Side-chain changes in a minibinder against thioredoxin-dependent peroxiredoxin

The starting design was a 91-residue minibinder that laid its first helix across thioredoxin-dependent peroxiredoxin, with its second helix covering one edge of the site. All structures and outcomes here were computed, not measured in an experiment.

Target sequence: MKDFLKVGDQAPEFYLPDQDGKMLKLADYAGKWLVLYFYPKDNTPGCSTEGIDFTALKDKFEDNGAEVLGISADSVKSHNNFCAKKNLGITLLSDEDKKTIQDYGVWQMKKMYGREFPGIVRTTYLINPYGEVVEVWKKVKVKEHAQKVLEKLIEKKS

Starting binder: SAEEDREMVFDILEDDLETAEERGEDMAPWHESSRTFFSFLERKISFEEAMRRLRRLRRRYGKKSPAFKSMVDLQLSYARKVEEMRRRLRQ

Predicted starting complex, target first:
């Protein structure tokens, strides 16, 4: 399994559909800051809170020249339903093959009650306008996370 | 596939546990339910014993915590699926 990206790494390319089926790639965000967060599964309590929190701050991210993208292995249809049900205003990319998830190093062996299983580790990357990773949050606890990311973005721009 | 179904269930269970802990729930029944469920998957306890314990925990704690009830309902549903598959393979 590929390890997590580090500060200073170039962000891997991606070419993935959003919740409406529109194909997006990393190059579409050149010249902008990018908050790229990975979450395990649509419609779970933690993933719902995370998406709601980023949505609530979307305008502040945009005012600071940043876009927010979420990635999971759920289908486009699942993302569409998730966005509608939770009123999410951010873009969610479907990585059913897990290629991007693996390229970003967030597909890891996890352990629950002595049993190992592979899965997505909740992770956020802050990527600058040149495609370089400038901050990494691993094993994210959702509470206050979106706000902390926004504060770091503002710090990095100053 | 059966592997994909298992991974999906485990991802959901993990998120349920992490969310409950972040919200400050009493985690003792969450851990007991989860240990019971995984003991069944590892064949350390029988299907009948697992169902009995899981239903008891749901009855005792589920009214006070709909999130706990939801997690246990998933554990029960998946355990039944695993047991049916195991019985078919024995035949």
């Amino acid at each position: 399994m590929k390890d997590f990206l580090k500060v200073g790494d170039q962000a891997p390319e991606f070419y993935l559909p959003d919740q409406d089926g529109k194909m997006l790639k990393l190059a579409d965000y050149a010249g902008k800051w990018l908050v790229l967060y990975f979450y395990p599964k649509d419609n779970t309590p933690g993933c719902s809170t995370e998406g709601i929190d980023f949505t609530a701050l979307k305008d502040k991210f945009e005012d600071n020249g940043a876009e927010v993208l979420g990635i999971s292995a759920d289908s486009v249809k699942s993302h569409n339903n998730f966005c509608a049900k939770k009123n999410l205003g951010i873009t969610l990319l479907s990585d059913e093959d897990k290629k991007t998830i693996q390229d970003y190093g967030v597909w890891q062996m996890k352990k629950m009650y002595g049993r190992e299983f592979p899965g997505i580790v909740r992770t956020t990357y802050l990527i600058n306008p040149y495609g370089e990773v400038v901050e990494v949050w691993k094993k994210v606890k959702v509470k206050e996370h979106a706000q902390k990311v926004l504060e770091k973005l503002i710090e990095k721009k100053s | 596939s059966a592997e994909e179904d298992r991974e999906m269930v485990f991802d959901i269970l993990e998120d349920d546990l992490e969310t409950a802990e972040e919200r400050g729930e009493d985690m003792a029944p969450w851990h007991e339910s989860s240990r019971t469920f995984f003991s069944f998957l590892e064949r350390k306890i029988s299907f009948e014993e697992a169902m009995r314990r899981l239903r008891r925990l749901r009855r005792r704690y589920g009214k006070k915590s709909p999130a706990f009830k939801s997690m246990v309902d998933l554990q029960l549903s998946y355990a039944r699926k695993v047991e049916e598959m195991r019985r078919r393979l024995r035949q």

Helix 1 ran along the target's P40 to G46 stretch, extended to its K141 and V142, and crossed its K110 to P118 segment. Helix 2 met that segment at target M112, Y113 and R115. Each step mutated one binder residue and was compared with the reference, the best design up to that point.

The first mutation was D16M, at a helix 1 aspartate that only grazed target P45. The modelled interface improved greatly, and this variant became the reference. The methionine packed against P45, and binder D15 gained a hydrogen bond to the backbone of target C47. A flexible, nonpolar side chain probably suited the proline ring better than a carboxylate did.

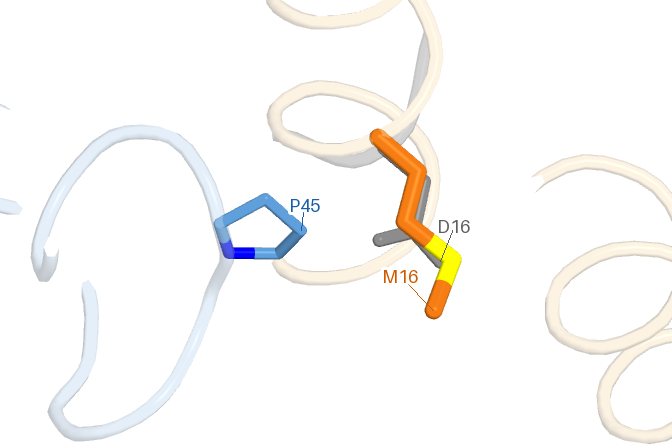
D16M beside target P45, with the old side chain in gray, the new one in orange and the target residue in blue. Throughout, dashed lines are the polar contacts of just the one model drawn; the text counts only contacts that most of the models share.

In helix 2, E42A shortened a glutamate that brushed target Y113 and R115. The modelled interface was essentially unchanged, and the reference stayed. Alanine made no lasting contact with the target, suggesting that the glutamate had contributed little.

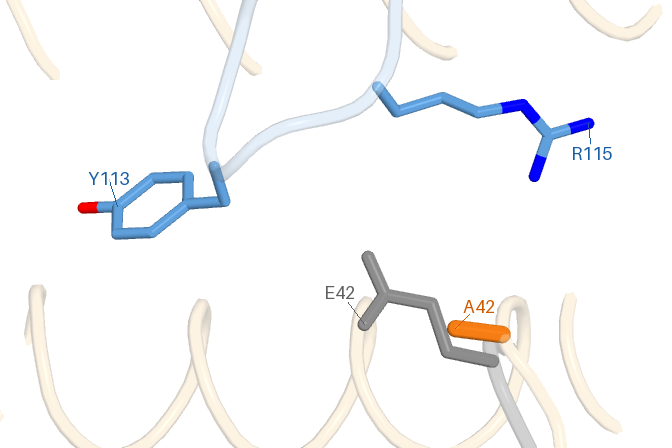
E42A with target Y113 and R115.

D15T replaced a helix 1 aspartate that lay against target T44, hydrogen-bonded to it and to the backbone of G46 and C47, and formed a salt bridge with R122. The modelled interface deteriorated sharply, so the mutation was dropped. Threonine scarcely reached target G46, and binder D11, I12 and M16 lost their packing on target P40, T44 and P45, respectively. A neutral hydroxyl apparently could not stand in for the carboxylate.

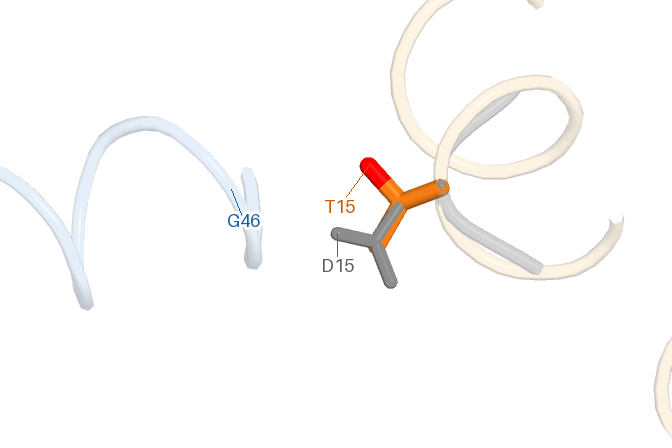
D15T near target G46, with the old binder laid onto the new pose.

F38A removed a helix 2 aromatic ring that rested on target M112, Y113 and R115. A large deterioration followed, and F38 was retained. Alanine kept only a glancing contact with Y113, while binder E14 stopped packing on target K110. The ring likely filled a space that a methyl group could not span.

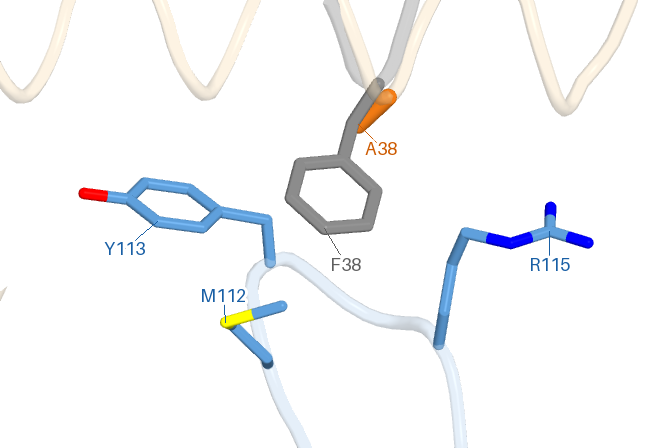
F38A with target M112, Y113 and R115.

The next step, L17V, trimmed a helix 1 leucine that leaned on target Y113. The modelled interface held steady, leaving the reference in place. Valine hardly met Y113, but binder H31 now packed against that tyrosine, which may have compensated.

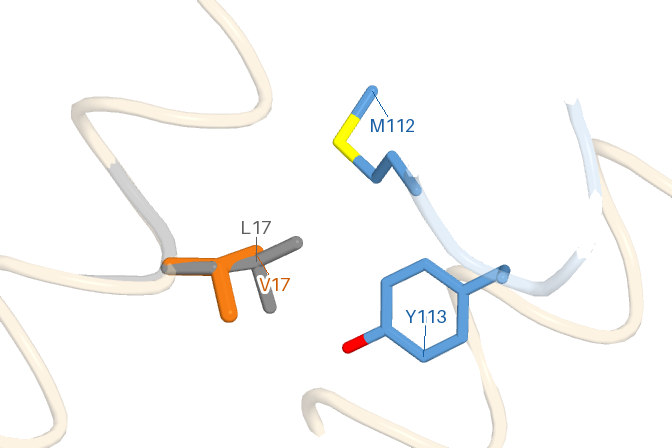
L17V beside target M112 and Y113.

D15K reversed the charge of the aspartate that engaged target T44, G46, C47 and R122. The modelled interface deteriorated severely, and lysine was rejected. The binder could not be placed reliably, so no new contacts could be read. Repulsion from R122 and loss of the hydrogen-bond acceptors were plausible causes.

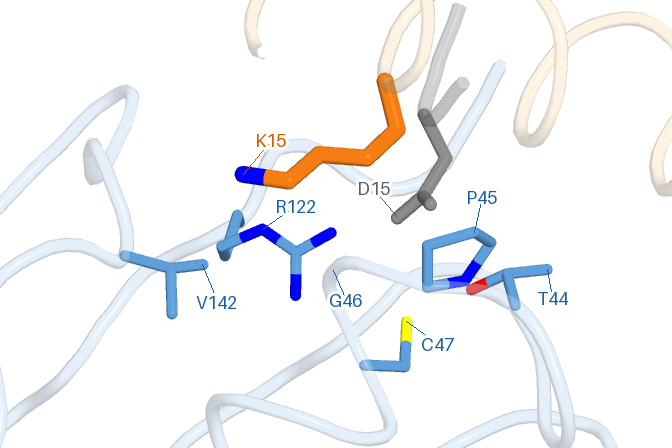
D15K with target T44, P45, G46, C47, R122 and V142.

With D15L, a nonpolar side chain of similar shape replaced the same aspartate beside target T44 and R122. The result was a large deterioration, and the reference stood. Leucine packed on target P40 and T44 without the polar bonds, while binder F10 lost its packing on target M112, as did binder M16 on target P45. Shape alone seemed insufficient here.

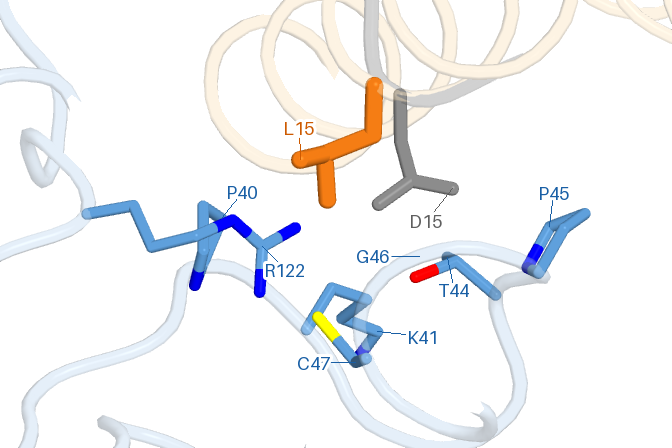
D15L among target P40, K41, T44 to C47, and R122.

S34W put a bulky ring where a helix 2 serine had sat against target Y113. The modelled interface deteriorated greatly, so serine stayed. Tryptophan packed on target M112 and Y113, and binder D11 and H31 also gained packing, but binder E7 and F10 lost theirs on target P118 and M112, respectively. The ring may have crowded helix 1 out of its seat.

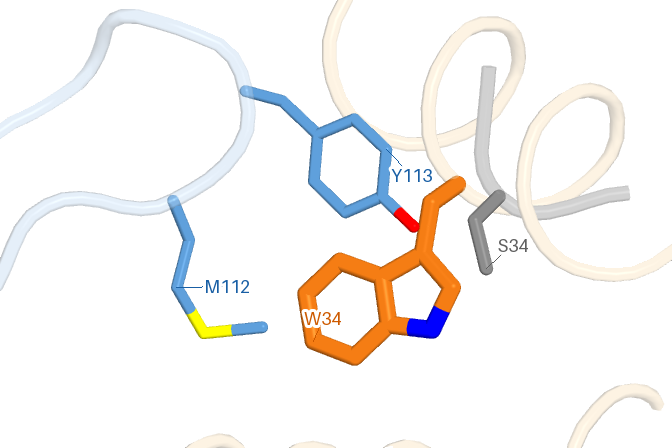
S34W beside target M112 and Y113.

D15I tried a branched hydrocarbon in place of the aspartate bonded to target T44, G46, C47 and R122. This brought a steep deterioration and was discarded. Isoleucine lay on target P40 and T44, but binder M16 and T19 no longer packed on target P45, nor binder E14 on target K110. Every replacement tried here had removed the carboxylate, the likely common cause.

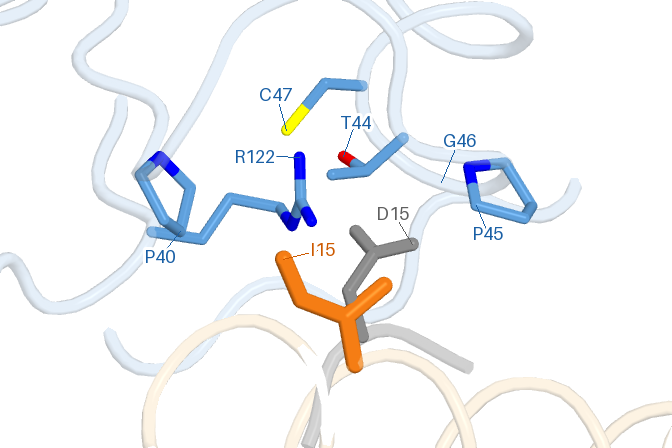
D15I among target P40, T44 to C47, and R122.

L17M exchanged the leucine against target Y113 for an unbranched side chain. The modelled interface neither improved nor deteriorated appreciably, and leucine remained. Methionine only skimmed Y113, and binder E14 lost its packing on target K110. Together with the valine result, this suggested that close contact from position 17 mattered little.

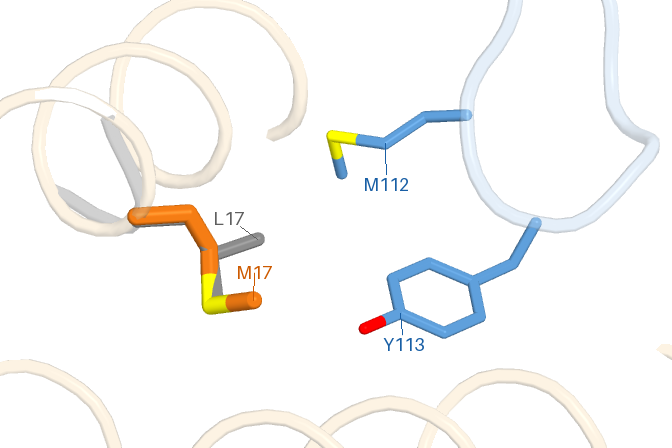
L17M with target M112 and Y113.

D11T changed a helix 1 aspartate that packed on target P40 and formed a salt bridge with target K110. The modelled interface improved, and D11T joined D16M in the reference. Threonine kept the P40 contact without the salt bridge. Binder R6 gained a hydrogen bond to the backbone of target E116, and binder E14 packed on target F117. Meanwhile, binder F10 and L17 lost packing on target R115 and Y113, and binder D15 lost its bond to target C47. This mixed exchange did not clearly explain the gain, though a neutral side chain may have suited the proline better.

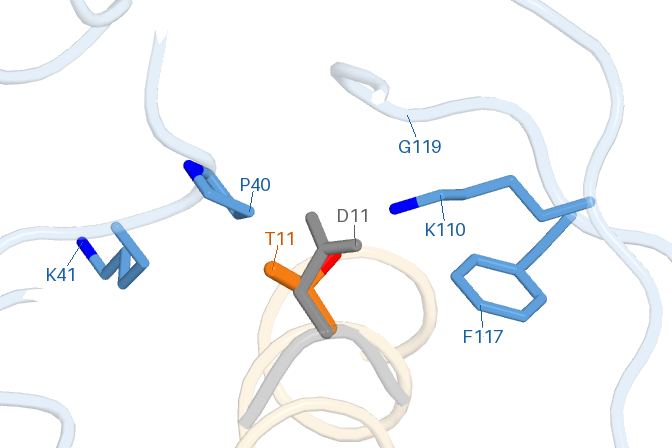
D11T among target P40, K41, K110, F117 and G119.

R6L replaced the helix 1 arginine that bonded to the backbone of target E116 and lay near the similarly charged target R115. It made no real difference to the modelled interface and was not adopted. Leucine barely reached R115, while binder F10 and L17 regained their packing on target R115 and Y113. Reduced repulsion may have balanced the lost hydrogen bond.

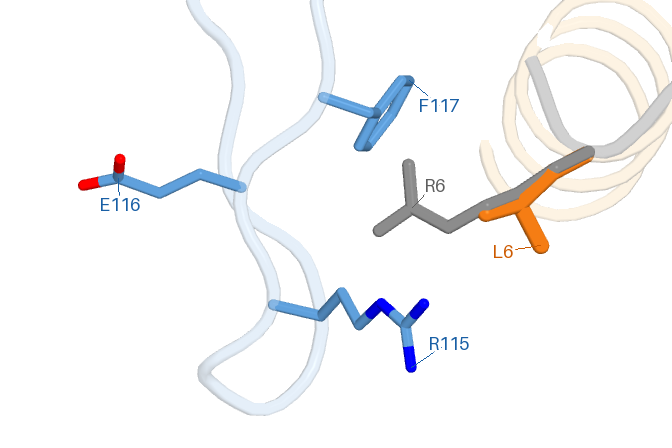
R6L with target R115, E116 and F117.

In helix 2, L41E introduced an acid at a leucine in faint contact with target R115. The modelled interface stayed level, so the reference did not change. Glutamate formed a salt bridge with R115, but binder L13 ceased to pack on target M112, possibly cancelling any benefit.

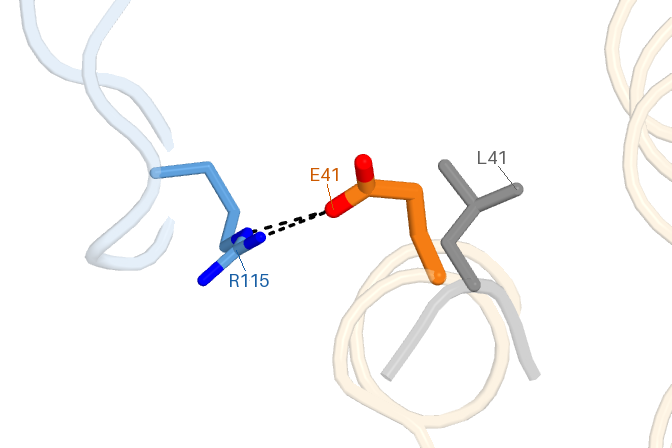
L41E beside target R115.

M8E placed a negative charge where a helix 1 methionine rested on target K41. The outcome was much the same as for the reference, which kept M8. Glutamate preserved the packing and added a salt bridge to K41. Such pairs often yield little at a surface, where water competes for both charges, and that may have applied here.

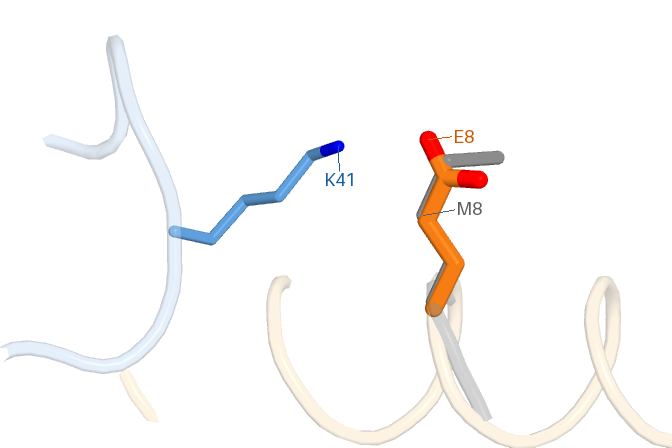
M8E beside target K41.

H31F substituted a nonpolar ring for the helix 2 histidine that hydrogen-bonded to target Y113. The modelled interface was about as good as before, and histidine was kept. Phenylalanine made only slight contact with Y113. Binder F10 and L41 gained packing on target R115 as binder E14 lost it on target M112, perhaps an even trade.

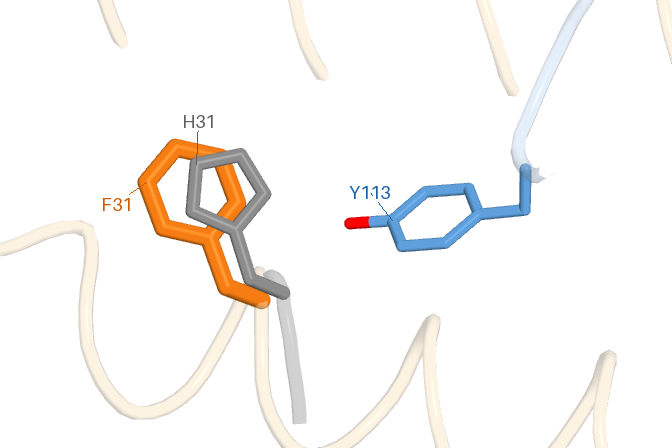
H31F with target Y113.

E42A was then tried in the reference carrying D11T, where the glutamate packed on target R115. The modelled interface showed no clear change, and the mutation was left out. Alanine merely brushed R115, so even this closer glutamate contact appeared dispensable.

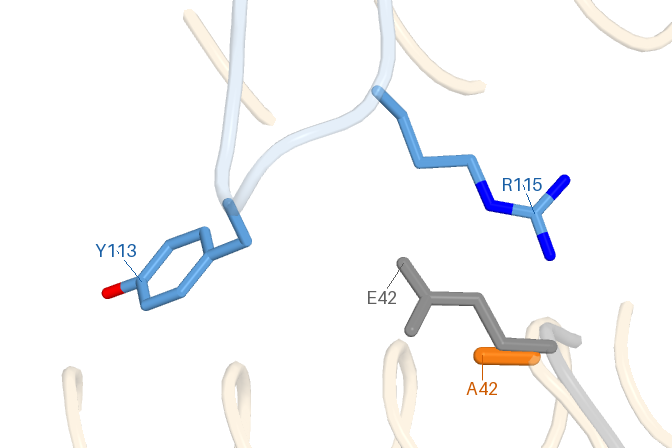
E42A near target Y113 and R115.

The best design overall carried D11T and D16M, and its confidently modelled interface was greatly improved over the start.

Final binder: SAEEDREMVFTILEDMLETAEERGEDMAPWHESSRTFFSFLERKISFEEAMRRLRRLRRRYGKKSPAFKSMVDLQLSYARKVEEMRRRLRQ

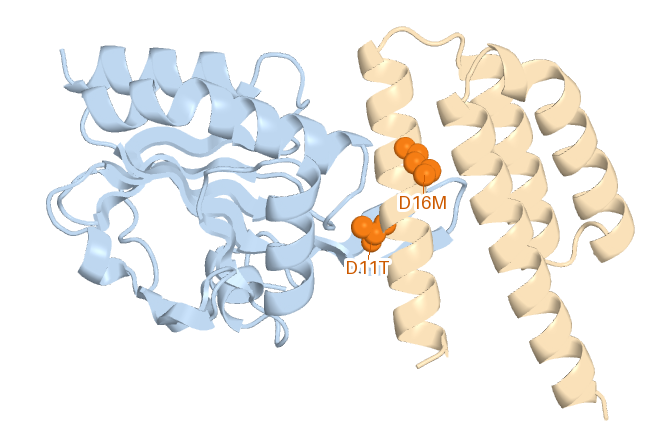
The final complex, with the target in pale blue, the binder in pale orange and the side chains changed by D11T and D16M as orange spheres.

For this target, the predictions favored a polar anchor flanked by nonpolar packing. The anchor was binder D15, whose carboxylate engaged target T44, R122 and the G46 backbone. Beside it, methionine at binder position 16 and threonine at 11 did better than aspartates against target P45 and P40. On helix 2, the predictions favored an aromatic ring at 38 over target M112, Y113 and R115, and a small side chain at 34.

The changes to avoid were neutral or positive replacements at binder position 15, truncation at 38 and tryptophan's bulk at 34. Binder positions 6, 8, 17, 31, 41 and 42 tolerated the substitutions tried, and new salt bridges to target K41 or R115 brought no predicted advantage.